# Designing a minibinder against glucosamine-phosphate N-acetyltransferase

A helical proline marks this site on glucosamine-phosphate N-acetyltransferase, its ring flanked by other nonpolar side chains, with a lysine and a glycine-rich loop nearby. A 92-residue minibinder meets this surface mainly through its second and third helices. Every structure here is a model, and every binding outcome is computed rather than measured.

Target sequence: MFIRQATISDLSELVELRKAQLIDEGSNPTPNIDVELEQFFTDMLTNKSLYQLLAIVDDKIIASGAIIYYPFPPSFTNPSGERAYVTNIYTHPDFRGQGIAQKIITELIQDVESRNIKKIFLAASTLGKPVYKKLGFKEVNEWMEINYDL

Starting binder: SSRAEVIAEMRAKVQQALDAFEKIREENGGEDDDSLFEDFSLNTVIEILEIILEQLENGKLTTEIYMVLEFLADDAKEEEFQEIFDKLRQIN

This is the structural model for those sequences.
């Protein structure tokens, strides 16, 4: 097994990996989002706002994880305004239980640190919270949402 | 399918692990315990297992479930507890 960065040549597999993750997490696979996913990965890989790692076994992608780098208004505690968001964590069912997701997450965090970015975010399920706390994340109770049921 | 068989096997073994840790807590007078795992308390381990069991009952078998089982295996101070989570994460 080896880990490499995703490139635009991985586009079709990245689209399928994201859908596989969403389905595995219980999402209904409707509507079709192939066009939206293709546009997202194309733009984000081209402008280098997506740092996505792929784990490879026998020339097949078996796991993934990503950082989305995005701007936020500069502040006195974050003058660059740049932020990192952890997403797209997925391991193929046949390769689970081997520490691959943890290795990917560790390498993602190292990339954020190498860029001197001070703020890393993710959305944690109730199940995931204790693990991310062990990795150094803290709950922030400042986020509010309006959810318009579509 | 093999997914349904994996879920059924994991449900059964997660239930056995949950029962074992609940028994330890009962024998400890219902008190939490920080001595069994490096970073997770006994109450946290029990809560994690309850959530995993609920997800399995709803047909969910995810990257996150396996990641959590891996962290529990690595965090266990005693070989007996480490083996419980090692066996769970190897079900596929």

Each mutant is compared with the parent sequence, the best binder so far. Mutations carry forward only when they improve on it.

1. Do you think T63Q and V68M push affinity up or down? Neither, the prediction suggests. In binder helix 3, Gln63 keeps threonine's hydrogen bond to the backbone of target Thr91 and adds one to target Ile89, while Met68 trades target Val131 for Pro130. Losses elsewhere, including binder Leu61's backbone bond to target Arg96, may cancel any gain.

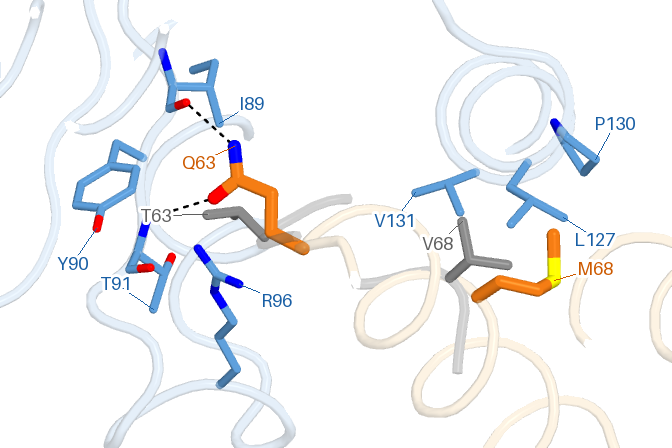
T63Q and V68M near target Ile89, Thr91, Leu127 and Pro130, with old side chains gray, new ones orange and target residues blue. Here and below, any dashes link polar atoms that lie close in one sampled model; the text goes by what most predictions agree on, which may be fewer bonds.

2. Any binding penalty or bonus from T62K and E64Y? A large predicted penalty. In the parent sequence, loop residue Thr62 rests against target Asp24, and Glu64 hydrogen-bonds to target Ser125. The mutant cannot be placed reliably on the target, so any explanation, such as crowding by tyrosine, is a guess.

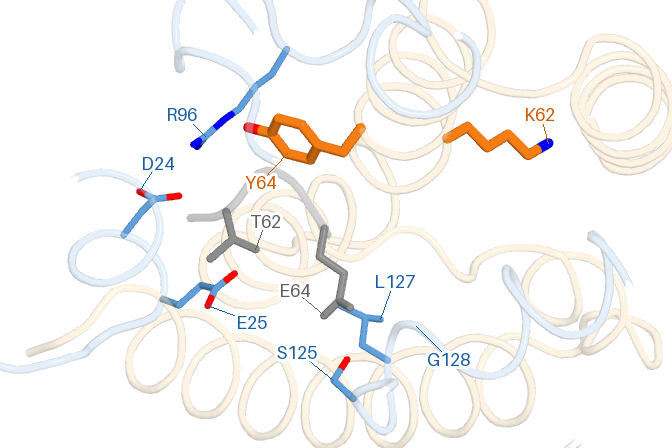
E64Y and T62K laid onto the parent's pose, near target Asp24, Ser125 and Leu127.

3. How do L61W and E70N affect affinity? Predicted affinity falls sharply. Binder Glu70 hydrogen-bonds to the target backbone at Gly97, Gln98 and Gly99, the kind of loop that often cradles an anion. Neutral Asn70 merely touches Gly97. In the binder's loop, Trp61 swaps a backbone bond with target Arg96 for one with Asp24, so either mutation could be responsible.

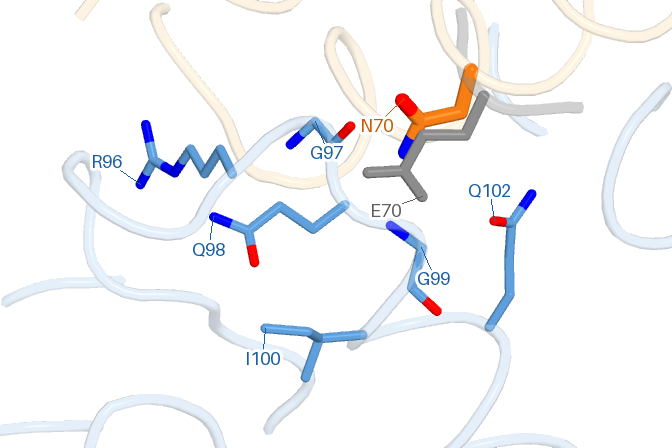
E70N beside target Gly97, Gln98 and Gly99.

4. Do E70L and F71N weaken or strengthen the association? They weaken it, in the model. Binder Leu70 has no side-chain oxygen to bond with the target loop. Next door, Asn71 only grazes a surface where phenylalanine lies against target Gln102, Val131, Lys134 and Leu135. Both polar and nonpolar losses plausibly contribute.

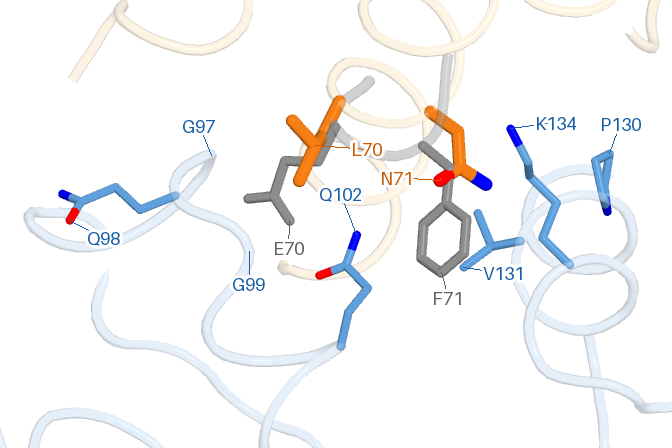
E70L and F71N with target Gly97, Gly99, Val131 and Lys134.

5. Which way would you expect L61R and E70H to move affinity? Down, by the prediction. Binder His70 hydrogen-bonds to target Gln102 but gives up glutamate's bonds to the loop backbone. Binder Arg61 keeps the backbone bond to target Arg96 while bringing two positive charges together, which may add repulsion.

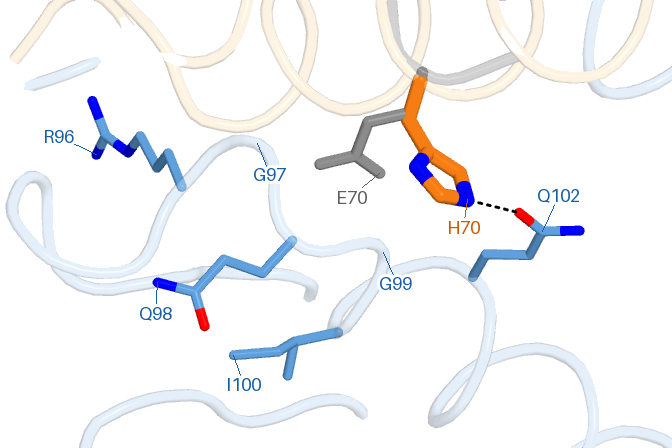
E70H near target Gly99 and Gln102.

6. Is there a binding cost or benefit to I48L and Y66V? A computed cost. In binder helix 2, Leu48 keeps target Pro130 and also reaches Leu127. In helix 3, Val66 retains target Arg96 but loses tyrosine's contact with Gly97, suggesting that the broad ring covers this loop better.

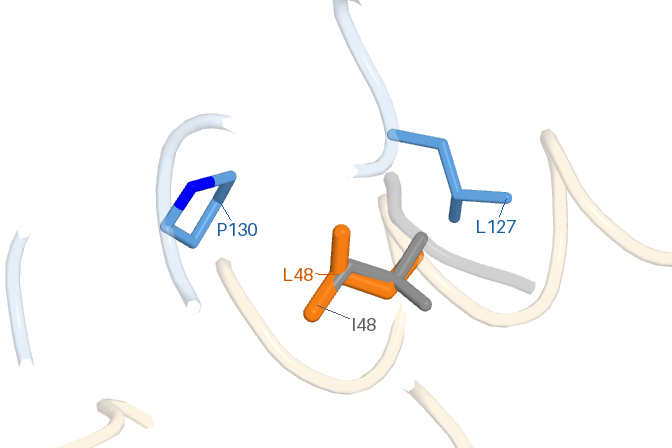
I48L with target Leu127 and Pro130.

7. What do I48E and E70Y do to affinity? Nothing discernible, in the prediction. Binder Tyr70 leans on target Gly99 and Gln102 without glutamate's backbone bonds, and binder Glu48 touches target Leu127 and Pro130. New contacts, including a salt bridge from binder Arg3 to target Asp24, may compensate for the missing bonds.

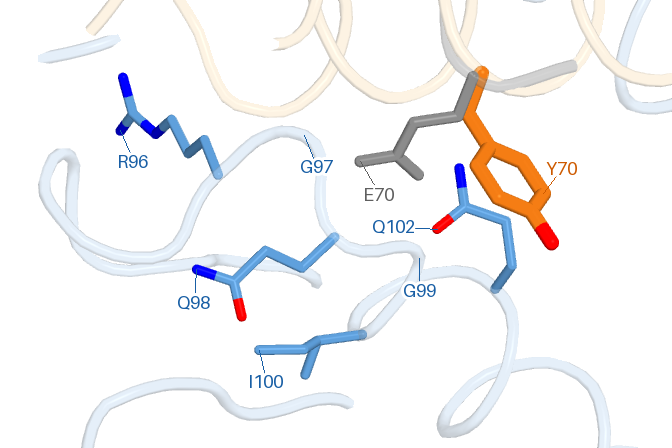
E70Y beside target Gly97, Gly99 and Gln102.

8. Do F40A and E70D loosen or tighten the association? They are predicted to tighten it, and this mutant becomes the parent sequence. The shorter binder Asp70 touches target Gly97 and keeps a backbone bond only to Gly99. Loop residue Ala40 loses phenylalanine's hold on target Pro130 and Lys134. Those losses don't explain a gain, though the binder may settle better overall: its Ile48 now reaches target Leu127, and its Thr63 bonds to target Arg96.

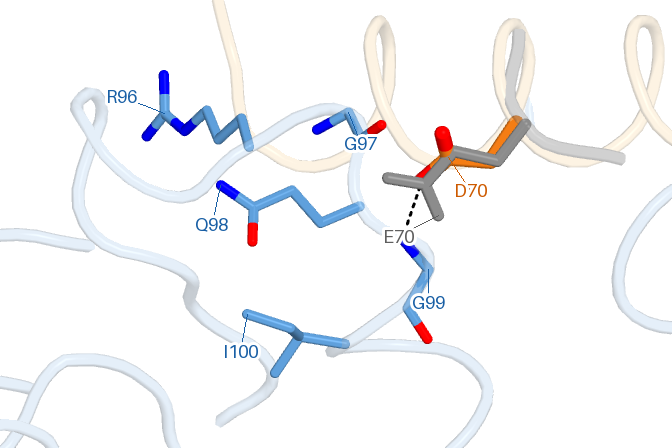
E70D with target Gly97, Gln98 and Gly99.

9. Would you guess that D39L and E64W raise or lower affinity? They lower it greatly, in the model. In a binder loop, Leu39 cannot keep aspartate's salt bridge to target Lys134, and binder Asp75 loses its bridge too. Bulky Trp64 finds target Glu25, Ile89 and Tyr132 but abandons Ser125. The added packing apparently fails to repay the lost polar interactions.

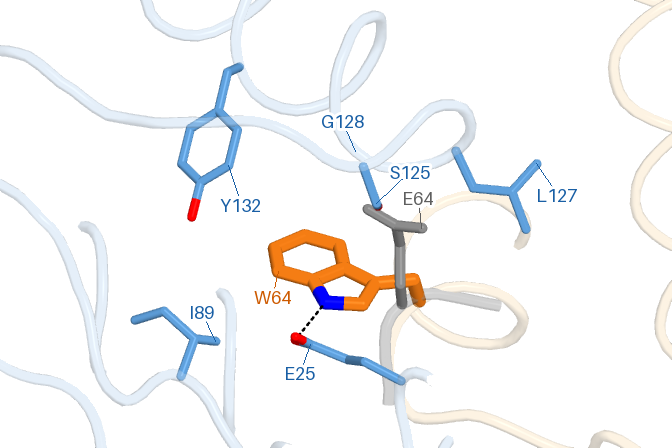
E64W among target Glu25, Ile89, Ser125 and Tyr132.

10. Any binding bonus or penalty from L61E and F71I? A heavy predicted penalty. Binder Glu61 preserves the backbone bond to target Arg96. Binder Ile71 still meets target Val131 and Lys134 but no longer Pro130, and binder Thr63 loses target Asp24 and Tyr90. A branched side chain may be a poor substitute for the flat ring.

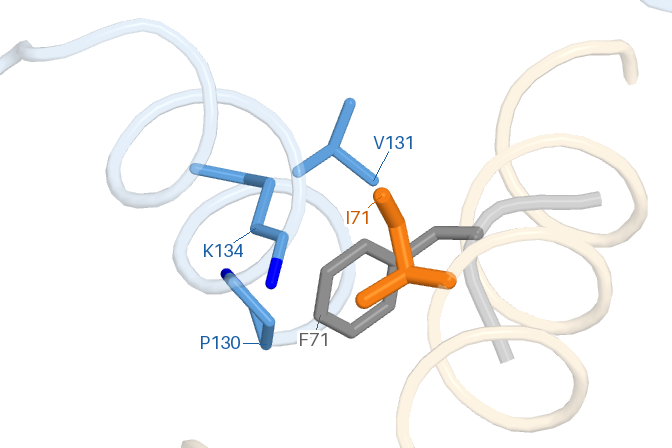
F71I near target Pro130, Val131 and Lys134.

11. How does affinity respond to D39G and L88I? Computed affinity hardly moves. Binder Gly39 drops the salt bridge to target Lys134, while position 88 in helix 4 has no stable contact before or after. The bridge seems dispensable here, perhaps because binder Asp75 still pairs with that lysine.

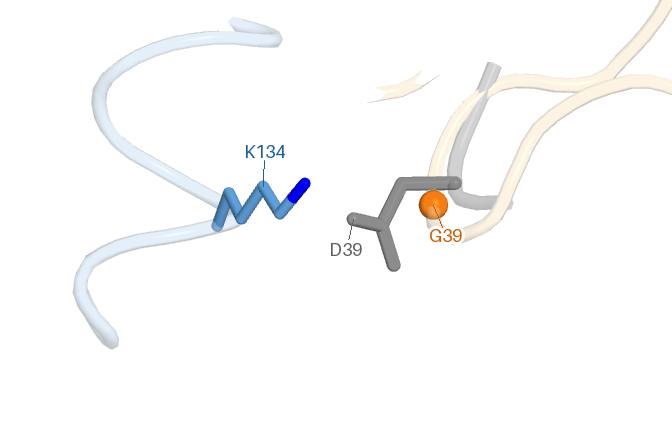
D39G beside target Lys134.

12. Is the association weaker or stronger with I52L and E64A? Weaker, as modelled. In binder helix 2, Leu52 touches target Leu127 just as isoleucine does. Binder Ala64 loses the hydrogen bond to target Ser125 and only brushes Leu127, making it the likelier cause.

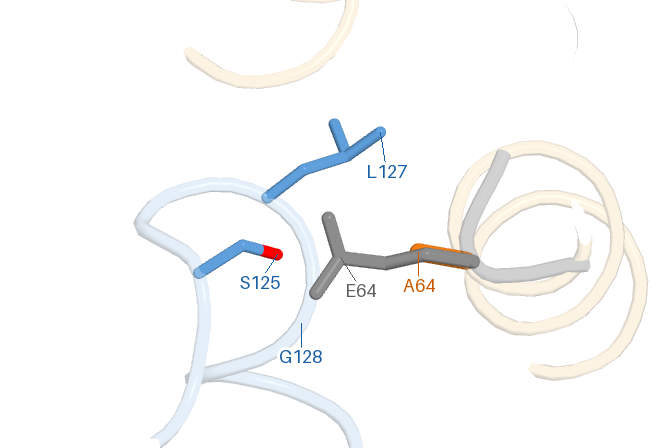
E64A with target Ser125, Leu127 and Gly128.

13. Do you expect I51V and N92F to send affinity up or down? Far down, says the prediction. The smaller binder Val51 keeps target Leu127 but loses Thr126. At the binder's C-terminus, Phe92 cannot reproduce asparagine's hydrogen bond to the backbone of target Asp94. These modest changes don't fully explain so large a drop.

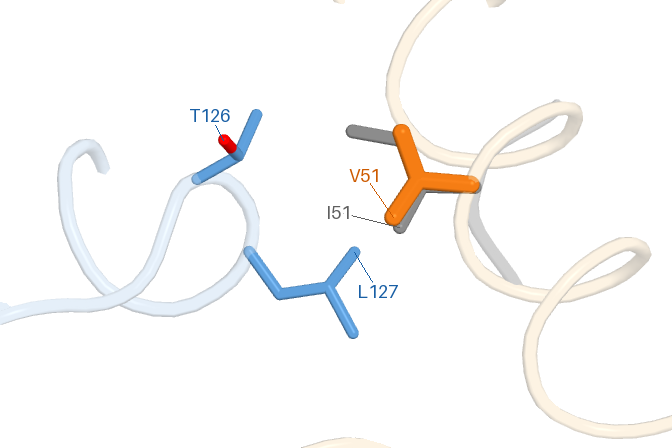
I51V near target Thr126 and Leu127.

14. Do F71A and D75E bring a binding cost or benefit? A steep predicted cost. Binder Glu75 maintains the salt bridge to target Lys134, whereas Ala71 gives up nearly all the ring's packing against target Pro130, Val131 and Lys134. Lost nonpolar contact is the natural suspect.

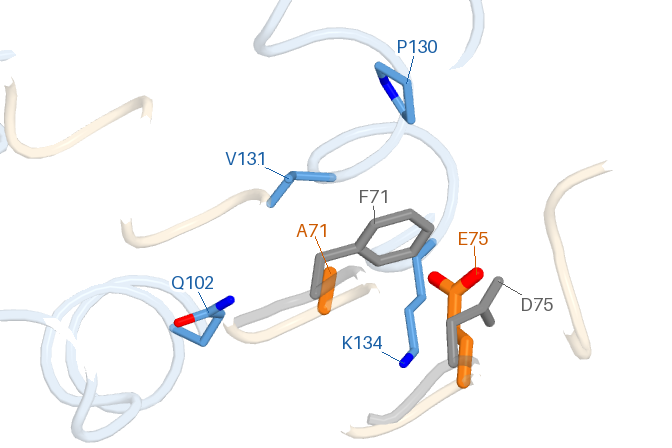
F71A and D75E with target Pro130, Val131 and Lys134.

15. What is the effect of E64I and D75E on affinity? Predicted affinity decreases. Binder Glu75 again holds the salt bridge. Binder Ile64 touches only target Gly128, losing Leu127 and the bond to Ser125, which suggests that nonpolar bulk cannot replace glutamate's polar tip.

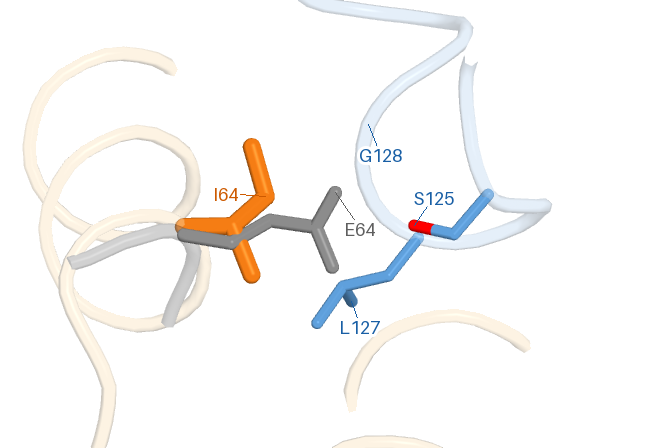
E64I beside target Ser125, Leu127 and Gly128.

16. Do A40F and I48M weaken or strengthen the association? They strengthen it in the model, giving a new parent sequence. Restored binder Phe40 lies against target Pro130, Val131 and Lys134, where alanine has no lasting contact. Flexible Met48 keeps isoleucine's target partners, Leu127 and Pro130. Fuller coverage of this patch probably helps, though neither mutation can claim the credit alone.

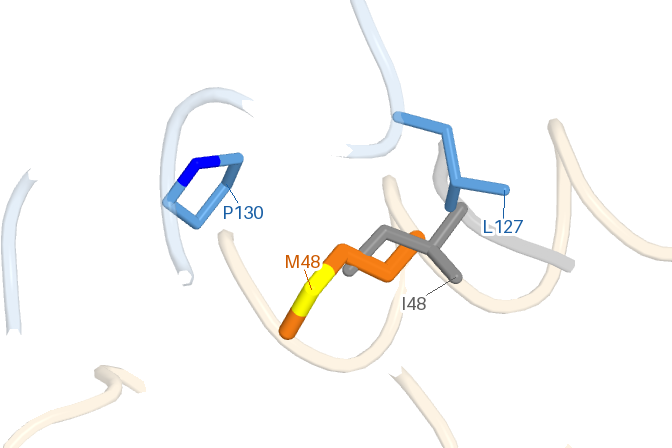
I48M near target Leu127 and Pro130.

17. In your view, do M48F and D70Y push affinity up or down? Down, by a wide predicted margin. Binder Phe48 loses target Leu127, and binder Phe40 slips off target Val131 and Lys134, possibly through crowding. Binder Tyr70 forfeits aspartate's bond to target Gly99. Tyrosine is tolerated alongside Glu48 in mutant 7, so context probably matters.

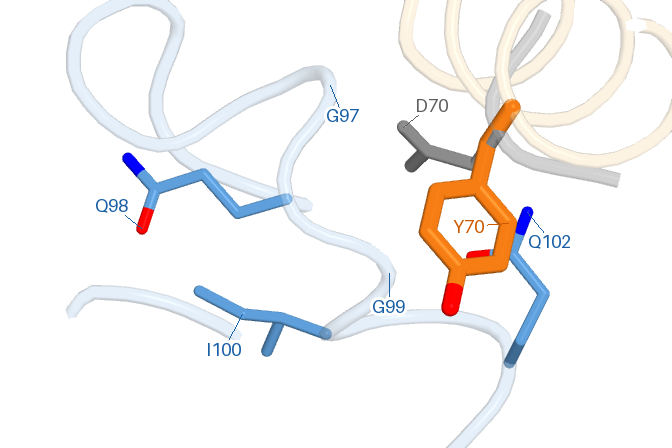
D70Y with target Gln98, Gly99 and Gln102.

The best design is mutant 16, predicted to bind far better than the start. It carries I48M and E70D, with Phe40 back in place.

Final binder: SSRAEVIAEMRAKVQQALDAFEKIREENGGEDDDSLFEDFSLNTVIEMLEIILEQLENGKLTTEIYMVLDFLADDAKEEEFQEIFDKLRQIN

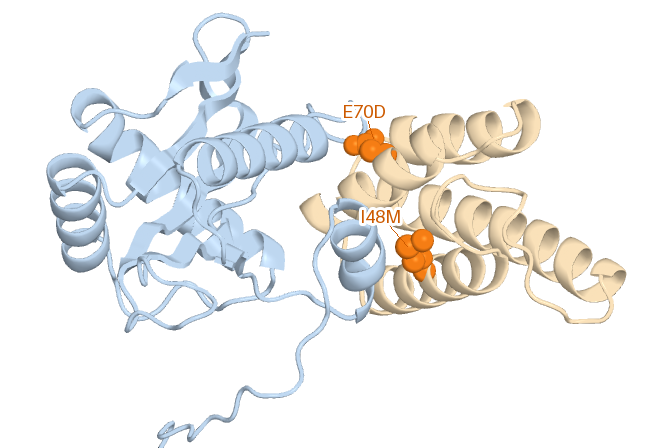
The final complex, with the target pale blue, the binder pale orange and the I48M and E70D side chains as orange spheres.

What does this target want? Since the mutations come in pairs, single-position lessons are inferences. The predictions favor nonpolar cover over target Leu127, Pro130 and Val131, supplied by binder Phe40, Met48, Ile51, Ile52, Val68 and Phe71. Around that patch they favor well-placed polar groups on the binder: Glu64 for target Ser125, a short Asp70 for the target backbone at Gly99, Thr63 for target Thr91 and Arg96, and an acid such as Asp75 for target Lys134.

They disfavor replacing binder Glu64, Phe71 or Leu61, since every mutant that does so fares worse. Shrinking binder Ile51 or Tyr66, or losing Asn92's hydrogen bond, also accompanies weaker predicted binding. Extra bulk is no shortcut either: apart from restoring Phe40, no mutant that introduces an aromatic ring improves the prediction.